# Sequence edits in a minibinder against a Haematobacter TNase-like domain-containing protein

The target is a TNase-like domain-containing protein from Haematobacter.

Target sequence: MRPVRSGTMFTLLSPPRMLRRALRLRSRLLFLVLLATLGPAGLDMGMAVVKPIHEGNGKTCRIWSVTDGDTLKLACLTRGLVNTRLRGFDTPELFSPGCPSEFARAVAATWLLRWKLWGAEHIEVRIGSRDLYGRSLATVLLDGRPLAAIMVSSGLARAYDGGRRQGWCGGLI

Starting binder sequence: MSPEVRAFLATAEALVEVFMRLVERRERRGDGDDDDDDEEDRLLDRAFMLGVRLYQMAAALAQ

A model of the two together, with the target as the first chain:
Amino acid sequence: MRPVRSGTMFTLLSPPRMLRRALRLRSRLLFLVLLATLGPAGLDMGMAVVKPIHEGNGKTCRIWSVTDGDTLKLACLTRGLVNTRLRGFDTPELFSPGCPSEFARAVAATWLLRWKLWGAEHIEVRIGSRDLYGRSLATVLLDGRPLAAIMVSSGLARAYDGGRRQGWCGGLI
Amino acid sequence: MSPEVRAFLATAEALVEVFMRLVERRERRGDGDDDDDDEEDRLLDRAFMLGVRLYQMAAALAQ
């Protein structure tokens, strides 16, 4: 049996051990939060280095960033940085979601787009006219397959050719 | 440091604080106290909202 005085010493030593444990947990949580939130940008930079996007005519672009499930920023040698809206489909809104379900689907759609871009061996883009918001409308093929068909078949995107957008929230949170 | 980066880091710190409170509450064993359940639910809701905001801020900064 330990003496009562050992309990007193444990009390005096417990705050430093609990403080060190809390600081390590806080540091680990902060690291994980930063990794989960900033990691996508690092992945996009990796795609920029290793994944050319062929515009035709021997011209290429690179992915600068994946903004959300239907929006990219491309770095093109002859065009500079291009805000690009992907034609043929619509995904839930990442930045202005109407409900938590819409945000979750938007994150999933954005990651699906990243994964399909990473997995494709040959990426082709045709950059067309601008929309009302100044974004260039583009059609993308992944290994000869329309990106719109790939995204719509996932259930995370809807076919879209302009006009009124449908909501993503079923009337709940 | 830009205001956007400052806001992002402050939001990250706030989310970590909520996680720390959730961990501390679970280490203090409760017997299904309704106040404990309600407070945990509020902390989880706050963590979710901070997580959403933080993810959006990080995505915007990467633009």
């Amino acid at each position: 049996m330990r003496p009562v005085r050992s309990g007193t010493m444990f009390t005096l030593l417990s705050p430093p051990r609990m403080l060190r444990r809390a600081l390590r947990l806080r540091s680990r949580l902060l690291f994980l939060v930063l990794l989960a939130t900033l990691g996508p940008a690092g992945l996009d930079m990796g795609m920029a280095v290793v994944k050319p996007i062929h515009e035709g005519n021997g011209k290429t672009c690179r992915i600068w960033s994946v903004t959300d499930g239907d929006t990219l920023k491309l770095a093109c040698l002859t065009r500079g940085l291009v805000n690009t809206r992907l034609r043929g489909f619509d995904t839930p809104e990442l930045f202005s979601p109407g409900c938590p379900s819409e945000f979750a689907r938007a994150v999933a759609a954005t990651w699906l787009l990243r994964w399909k871009l990473w997995g494709a061996e040959h990426i082709e883009v045709r950059i067309g006219s601008r929309d009302l918001y100044g974004r260039s409308l583009a059609t993308v093929l992944l290994d000869g397959r329309p990106l719109a068909a790939i995204m719509v078949s996932s259930g995370l995107a809807r076919a879209y050719d302009g006009g009124r957008r449908q909501g993503w929230c079923g009337g709940l949170i | 440091m830009s205001p956007e980066v400052r806001a992002f880091l402050a939001t990250a710190e706030a989310l970590v604080e909520v996680f720390m409170r959730l961990v501390e509450r679970r280490e203090r064993r409760g017997d299904g106290d309704d106040d404990d359940d309600d407070e945990e639910d509020r902390l989880l809701d706050r963590a979710f909202m901070l997580g959403v905001r933080l993810y959006q801020m990080a995505a915007a900064l990467a633009q």

All structures and effects described here are computational predictions, not measurements.

## 1. p.Phe19Tyr and p.Phe48Ile

In the starting binder, the first parent sequence, Phe19 in helix 1 rests against target Leu29 and Val33, and Phe48 in helix 2 against target Pro100. The variant is predicted to be affinity-lowering and is set aside. Its placement is uncertain, and the two effects cannot be separated here.

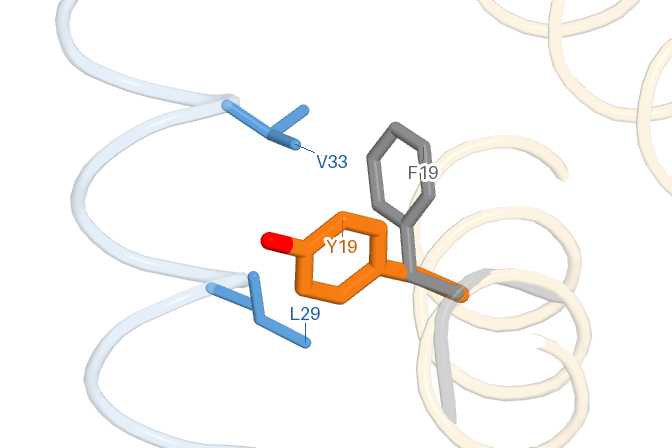
Edit p.Phe19Tyr on the parent pose, with the old side chain gray, the new one orange, and target Leu29 and Val33 blue. Here and below, any dashes link polar atoms that lie close in one sampled model; a bond that most other predictions lack is treated as absent in the text.

## 2. p.Phe48Ile

This edit alone replaces the binder ring that meets target Pro100. Contact with the target is expected to weaken, so Phe48 stays. No reliable pose emerges, but a flat aromatic face plausibly covers proline better than branched isoleucine does.

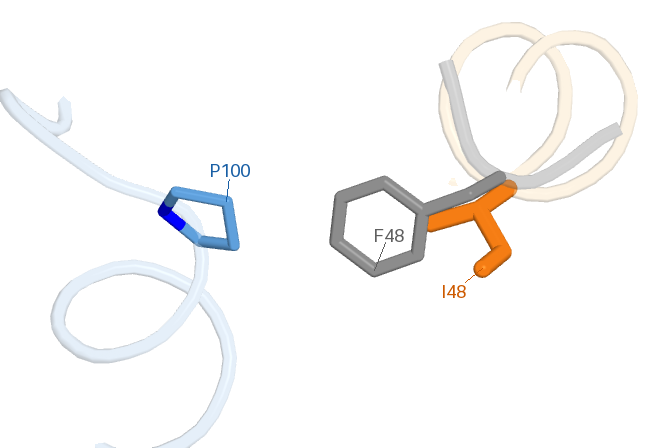
Edit p.Phe48Ile on the parent pose, beside target Pro100.

## 3. p.Asp36Pro

Binder Asp36 lies in the loop between the helices, without lasting target contact. Predicted binding is impaired, and the edit is dropped. Contacts offer no explanation and the pose is uncertain; proline may restrict the turn that positions the helices.

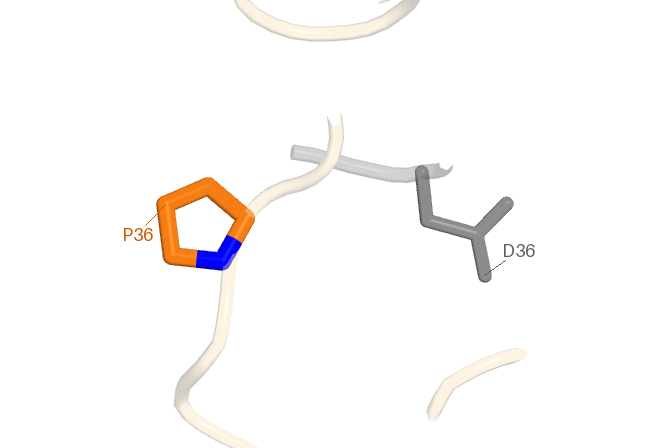
Edit p.Asp36Pro on the parent pose, with no target residue nearby.

## 4. p.Phe19Leu and p.Ala62Leu

Binder Phe19 meets target Leu29 and Val33, while Ala62, ending helix 2, grazes target Ala41 and Ser65. The pair is predicted to leave binding about unchanged and is not adopted. The new contacts are unresolved; both leucines may be tolerated, or their effects may cancel.

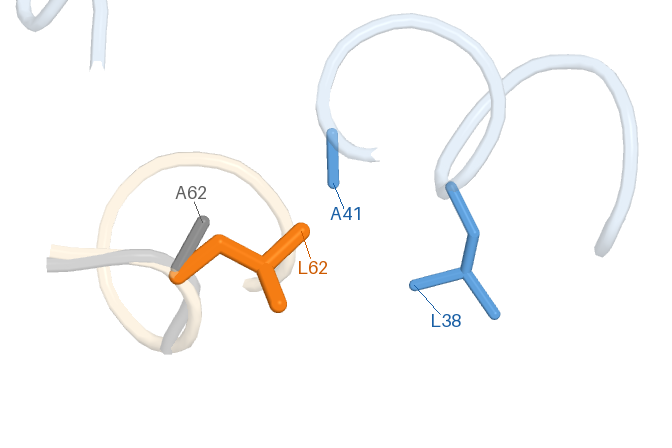
Edit p.Ala62Leu beside target Leu38 and Ala41.

## 5. p.Val16Ile and p.Gln63Asp

Binder Val16 in helix 1 nestles among target Arg26, Leu29 and Leu30. The binder's terminal Gln63 hydrogen-bonds to target Ser65 and Thr67 and, through backbone, to Lys73. Modelled binding moves downward, and the parent sequence stands. Without a dependable pose, crowding by isoleucine and the shorter reach of aspartate both remain possible causes.

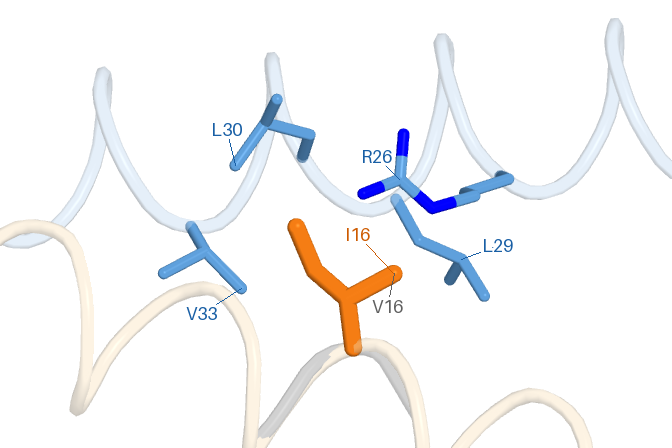
Edit p.Val16Ile on the parent pose, among target Arg26, Leu29, Leu30 and Val33.

## 6. p.Glu17Asp and p.Leu54Asn

Binder Glu17 in helix 1 only brushes target Arg26, and Leu54 in helix 2 leans on target Thr37. Carrying both edits, the binder is predicted to attach far more firmly, and it becomes the parent sequence. Asp17 forms a salt bridge with target Arg26, while Asn54 lightly touches target Val33 and Thr37. The shorter acid may position its charge better, although this variant isolates neither edit.

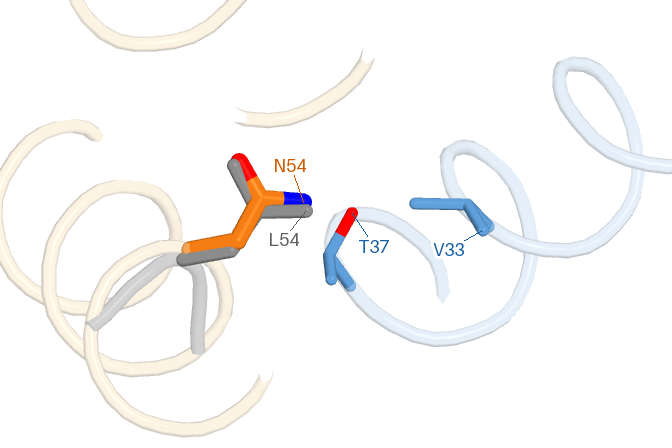
Edit p.Leu54Asn beside target Val33 and Thr37.

## 7. p.Ala58Lys

Binder Ala58 in helix 2 sits against target Thr37. The variant is computed to be strongly affinity-lowering and is discarded. It cannot be placed reliably; a long, charged side chain probably fits poorly where a methyl group meets the target helix.

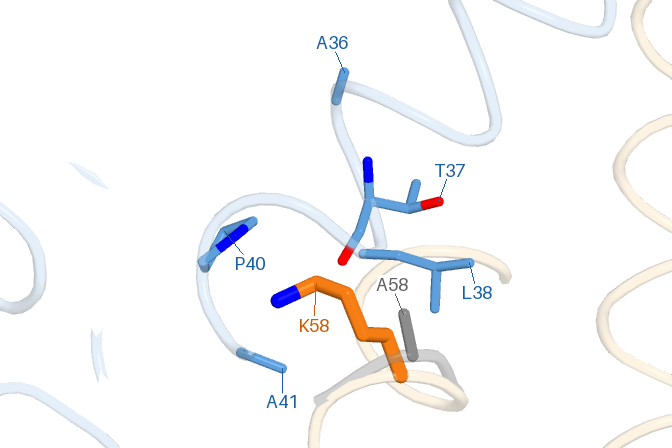
Edit p.Ala58Lys on the parent pose, near target Thr37, Pro40 and Ala41.

## 8. p.Arg21Glu and p.Asp38Glu

Neither binder Arg21 in helix 1 nor Asp38 in helix 2 consistently touches the target. With both edits applied, binding is expected to strengthen, and both are carried forward. Neither glutamate gains a steady partner, so contacts do not explain the result. Altered overall charge or glutamate's greater helix preference over aspartate might contribute.

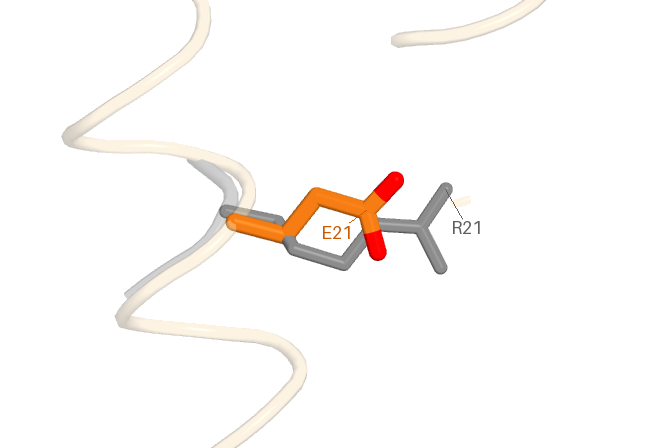
Binder edit p.Arg21Glu, with no target residue nearby.

## 9. p.Glu13Val and p.Gln63Glu

In the current parent sequence, Glu13 in helix 1 skims target Arg26 and Leu30, and Gln63 hydrogen-bonds to target Trp64, Ser65, Thr67 and Lys73. Predicted binding is severely impaired, and neither edit is kept. No trustworthy pose results. Removing an acid near target Arg26 could be costly, as could replacing an amide with a carboxylate that cannot donate hydrogen bonds.

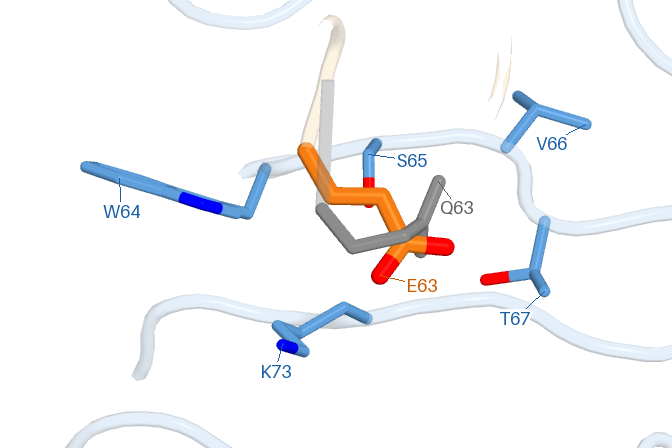
Edit p.Gln63Glu on the parent pose, near target Trp64, Ser65, Thr67 and Lys73.

## 10. p.Asp41Arg

Binder Asp41 in helix 2 has no stable target partner. The edit is predicted to yield a better binder and joins the parent sequence. Arg41 also lacks steady contact, suggesting an indirect effect, perhaps reduced repulsion within this very acidic stretch of the binder.

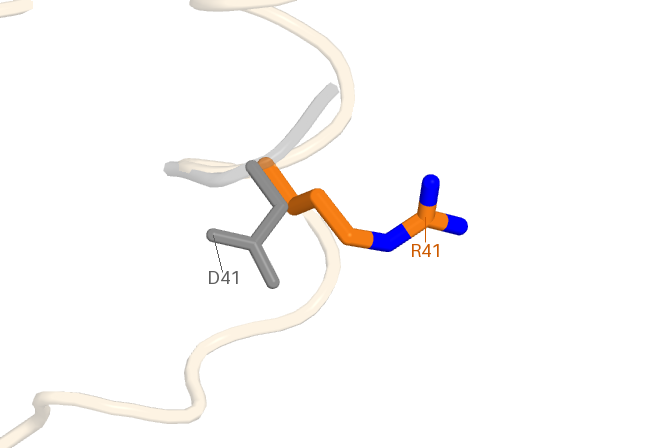
Edit p.Asp41Arg, with no target residue nearby.

## 11. p.Asp17Gln

Binder Asp17 holds the salt bridge to target Arg26. Modelled binding moves sharply downward, so aspartate is retained. Neutral Gln17 makes no lasting target contact, which suggests that the charge pair matters greatly.

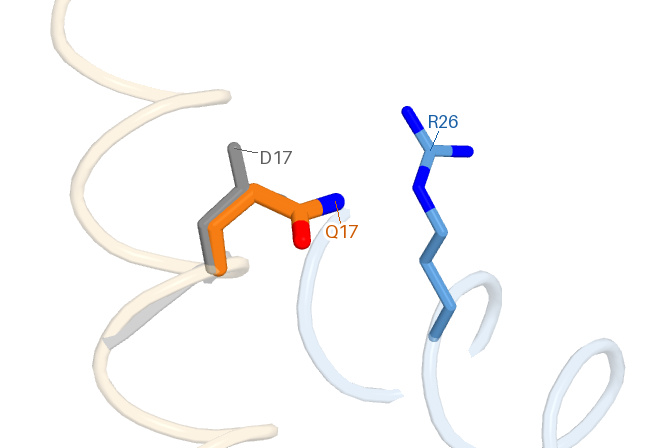
Edit p.Asp17Gln beside target Arg26.

## 12. p.Val16Leu and p.Gln63Arg

Binder Val16 contacts target Arg26, Leu29 and Leu30, while Gln63 now lies against and hydrogen-bonds to target Thr67. The edited binder is expected to attach much less firmly and is set aside. Its contacts are uncertain. Both replacements are larger and may fit poorly, but neither can be blamed alone.

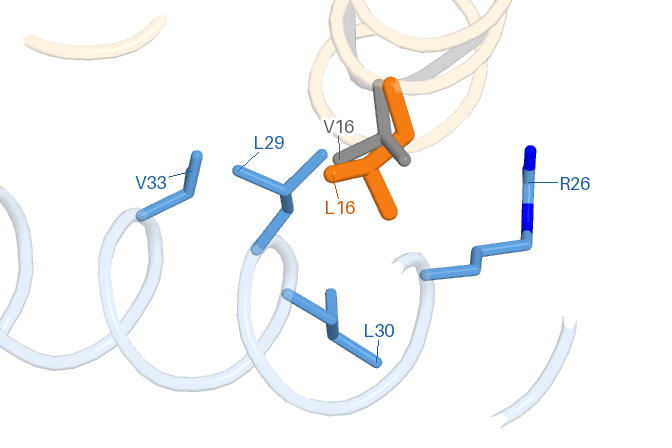
Edit p.Val16Leu among target Arg26, Leu29, Leu30 and Val33.

## 13. p.Ala12Trp

Binder Ala12 in helix 1 makes glancing contact with target Leu30, Val33 and Leu34. The variant is predicted to be strongly affinity-lowering, and alanine stays. Although the pose is unresolved, the bulky indole probably keeps the binder and target helices from approaching closely.

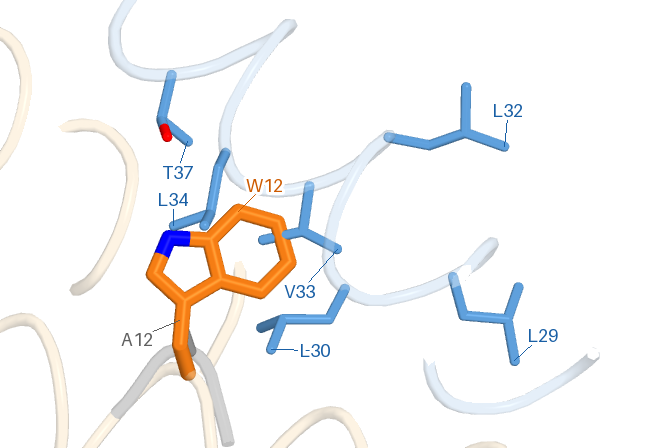
Edit p.Ala12Trp on the parent pose, facing target Leu30, Val33 and Leu34.

## 14. p.Gln56Trp and p.Gln63Tyr

Binder Gln56 in helix 2 hydrogen-bonds to the backbone of target Leu94 and rests on Phe95; binder Gln63 engages target Thr67. Binding is expected to weaken greatly, and both glutamines are kept. Trp56 preserves the old contacts and adds target Pro97, whereas Tyr63 trades target Thr67 for Ala41, Ser65 and a hydrogen bond to Asp44. Losing Thr67 may matter, but the edits are not separated.

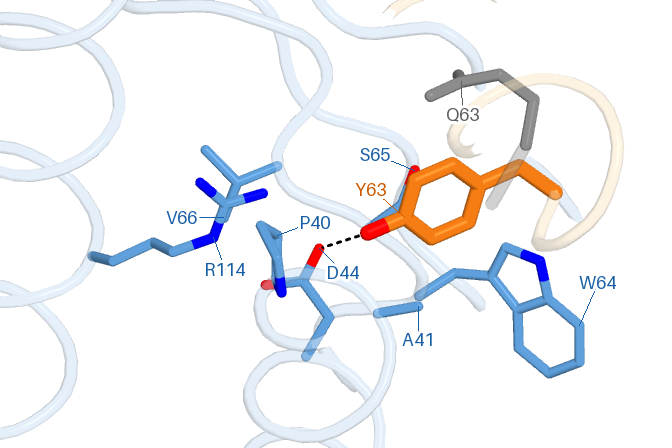
Edit p.Gln63Tyr near target Ala41, Asp44 and Ser65.

## 15. p.Phe19Ile and p.Asn54Leu

Binder Phe19 now only grazes target Leu29 and Val33, as Asn54 does target Val33 and Thr37. Computed binding is impaired, and the parent sequence stands. Ile19 settles against target Leu29 and the restored Leu54 against Thr37, but binder Val23 loses target Leu25 and binder Tyr55 loses target Thr37. Closer local packing from either edit may shift the helices at the expense of other contacts.

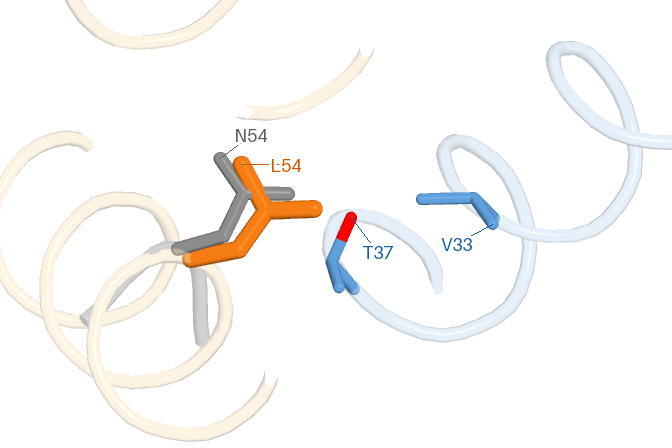
Edit p.Asn54Leu beside target Val33 and Thr37.

## 16. p.Phe19Tyr

This edit adds a hydroxyl to the binder ring bordering target Leu29 and Val33. It is predicted to leave binding essentially unchanged and is not adopted. Tyr19 keeps the same light contacts. The hydroxyl appears tolerated, consistent with p.Phe48Ile driving the loss in variant 1, although the parent sequences differ.

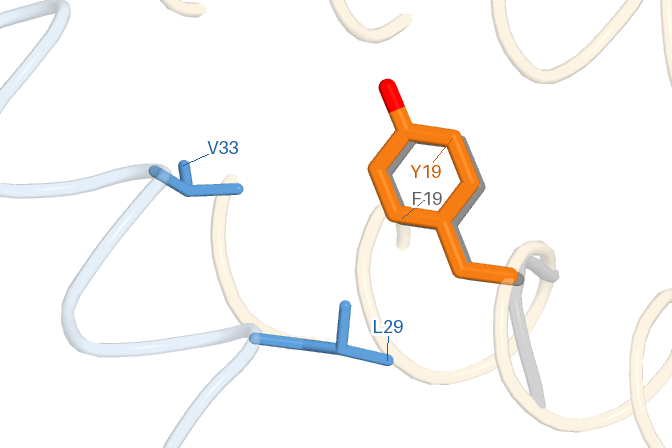
Edit p.Phe19Tyr beside target Leu29 and Val33.

## 17. p.Gln56His

Binder Gln56 engages target Phe95 and the backbone of Leu94. Modelled binding falls steeply, and the edit is dropped. His56 keeps both contacts, but binder Tyr55 loses target Phe103, Val107 and its hydrogen bond to Trp111, while binder Phe48 gains target Pro97, Cys99 and Phe103. The ring may reposition helix 2, drawing Tyr55 out of its site.

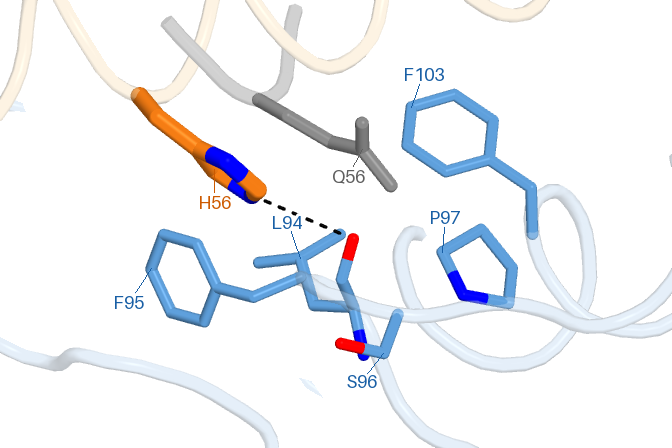
Edit p.Gln56His near target Leu94, Phe95, Pro97 and Phe103.

## Final design and target preferences

The best design is variant 10, which carries p.Glu17Asp, p.Arg21Glu, p.Asp38Glu, p.Asp41Arg and p.Leu54Asn. It is predicted to bind far better than the starting binder, with a confidently modelled interface.

Final sequence: MSPEVRAFLATAEALVDVFMELVERRERRGDGDDDDDEEERRLLDRAFMLGVRNYQMAAALAQ

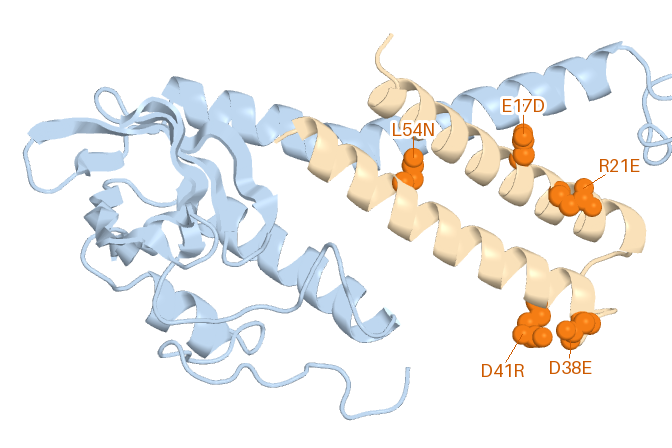
The final complex, with the target pale blue, the binder pale orange and side chains differing from the start as orange spheres.

The predictions favor a hydrophobic face on binder helix 1, where Phe8, Leu15, Val16, Met20 and Val23 cover the leucine-rich target helix from Ala22 to Leu38. Acids complement the adjacent arginines: binder Asp17 pairs with target Arg26, and binder Glu27 with target Arg21. Of these positions, only 17 is tested alone.

On helix 2, they favor aromatic Phe48 against target Pro100, Val52 against target Phe103, and Tyr55 reaching target Leu94, Phe103, Val107 and Trp111. Small Ala58 and Ala59 meet target Thr37 and Phe95, respectively. Flexible amides suit binder position 56, at the target Leu94 backbone, and probably 63, at target Thr67, although every replacement of Gln63 accompanies another edit.

The predictions disfavor bulk at binder positions 12 and 58, loss of the acid at 17, proline at 36, isoleucine at 48 and histidine at 56; enlarging Val16 is also suspect. Position 19 is more permissive, and edits to charged residues outside the interface can improve predicted binding without contacting the target.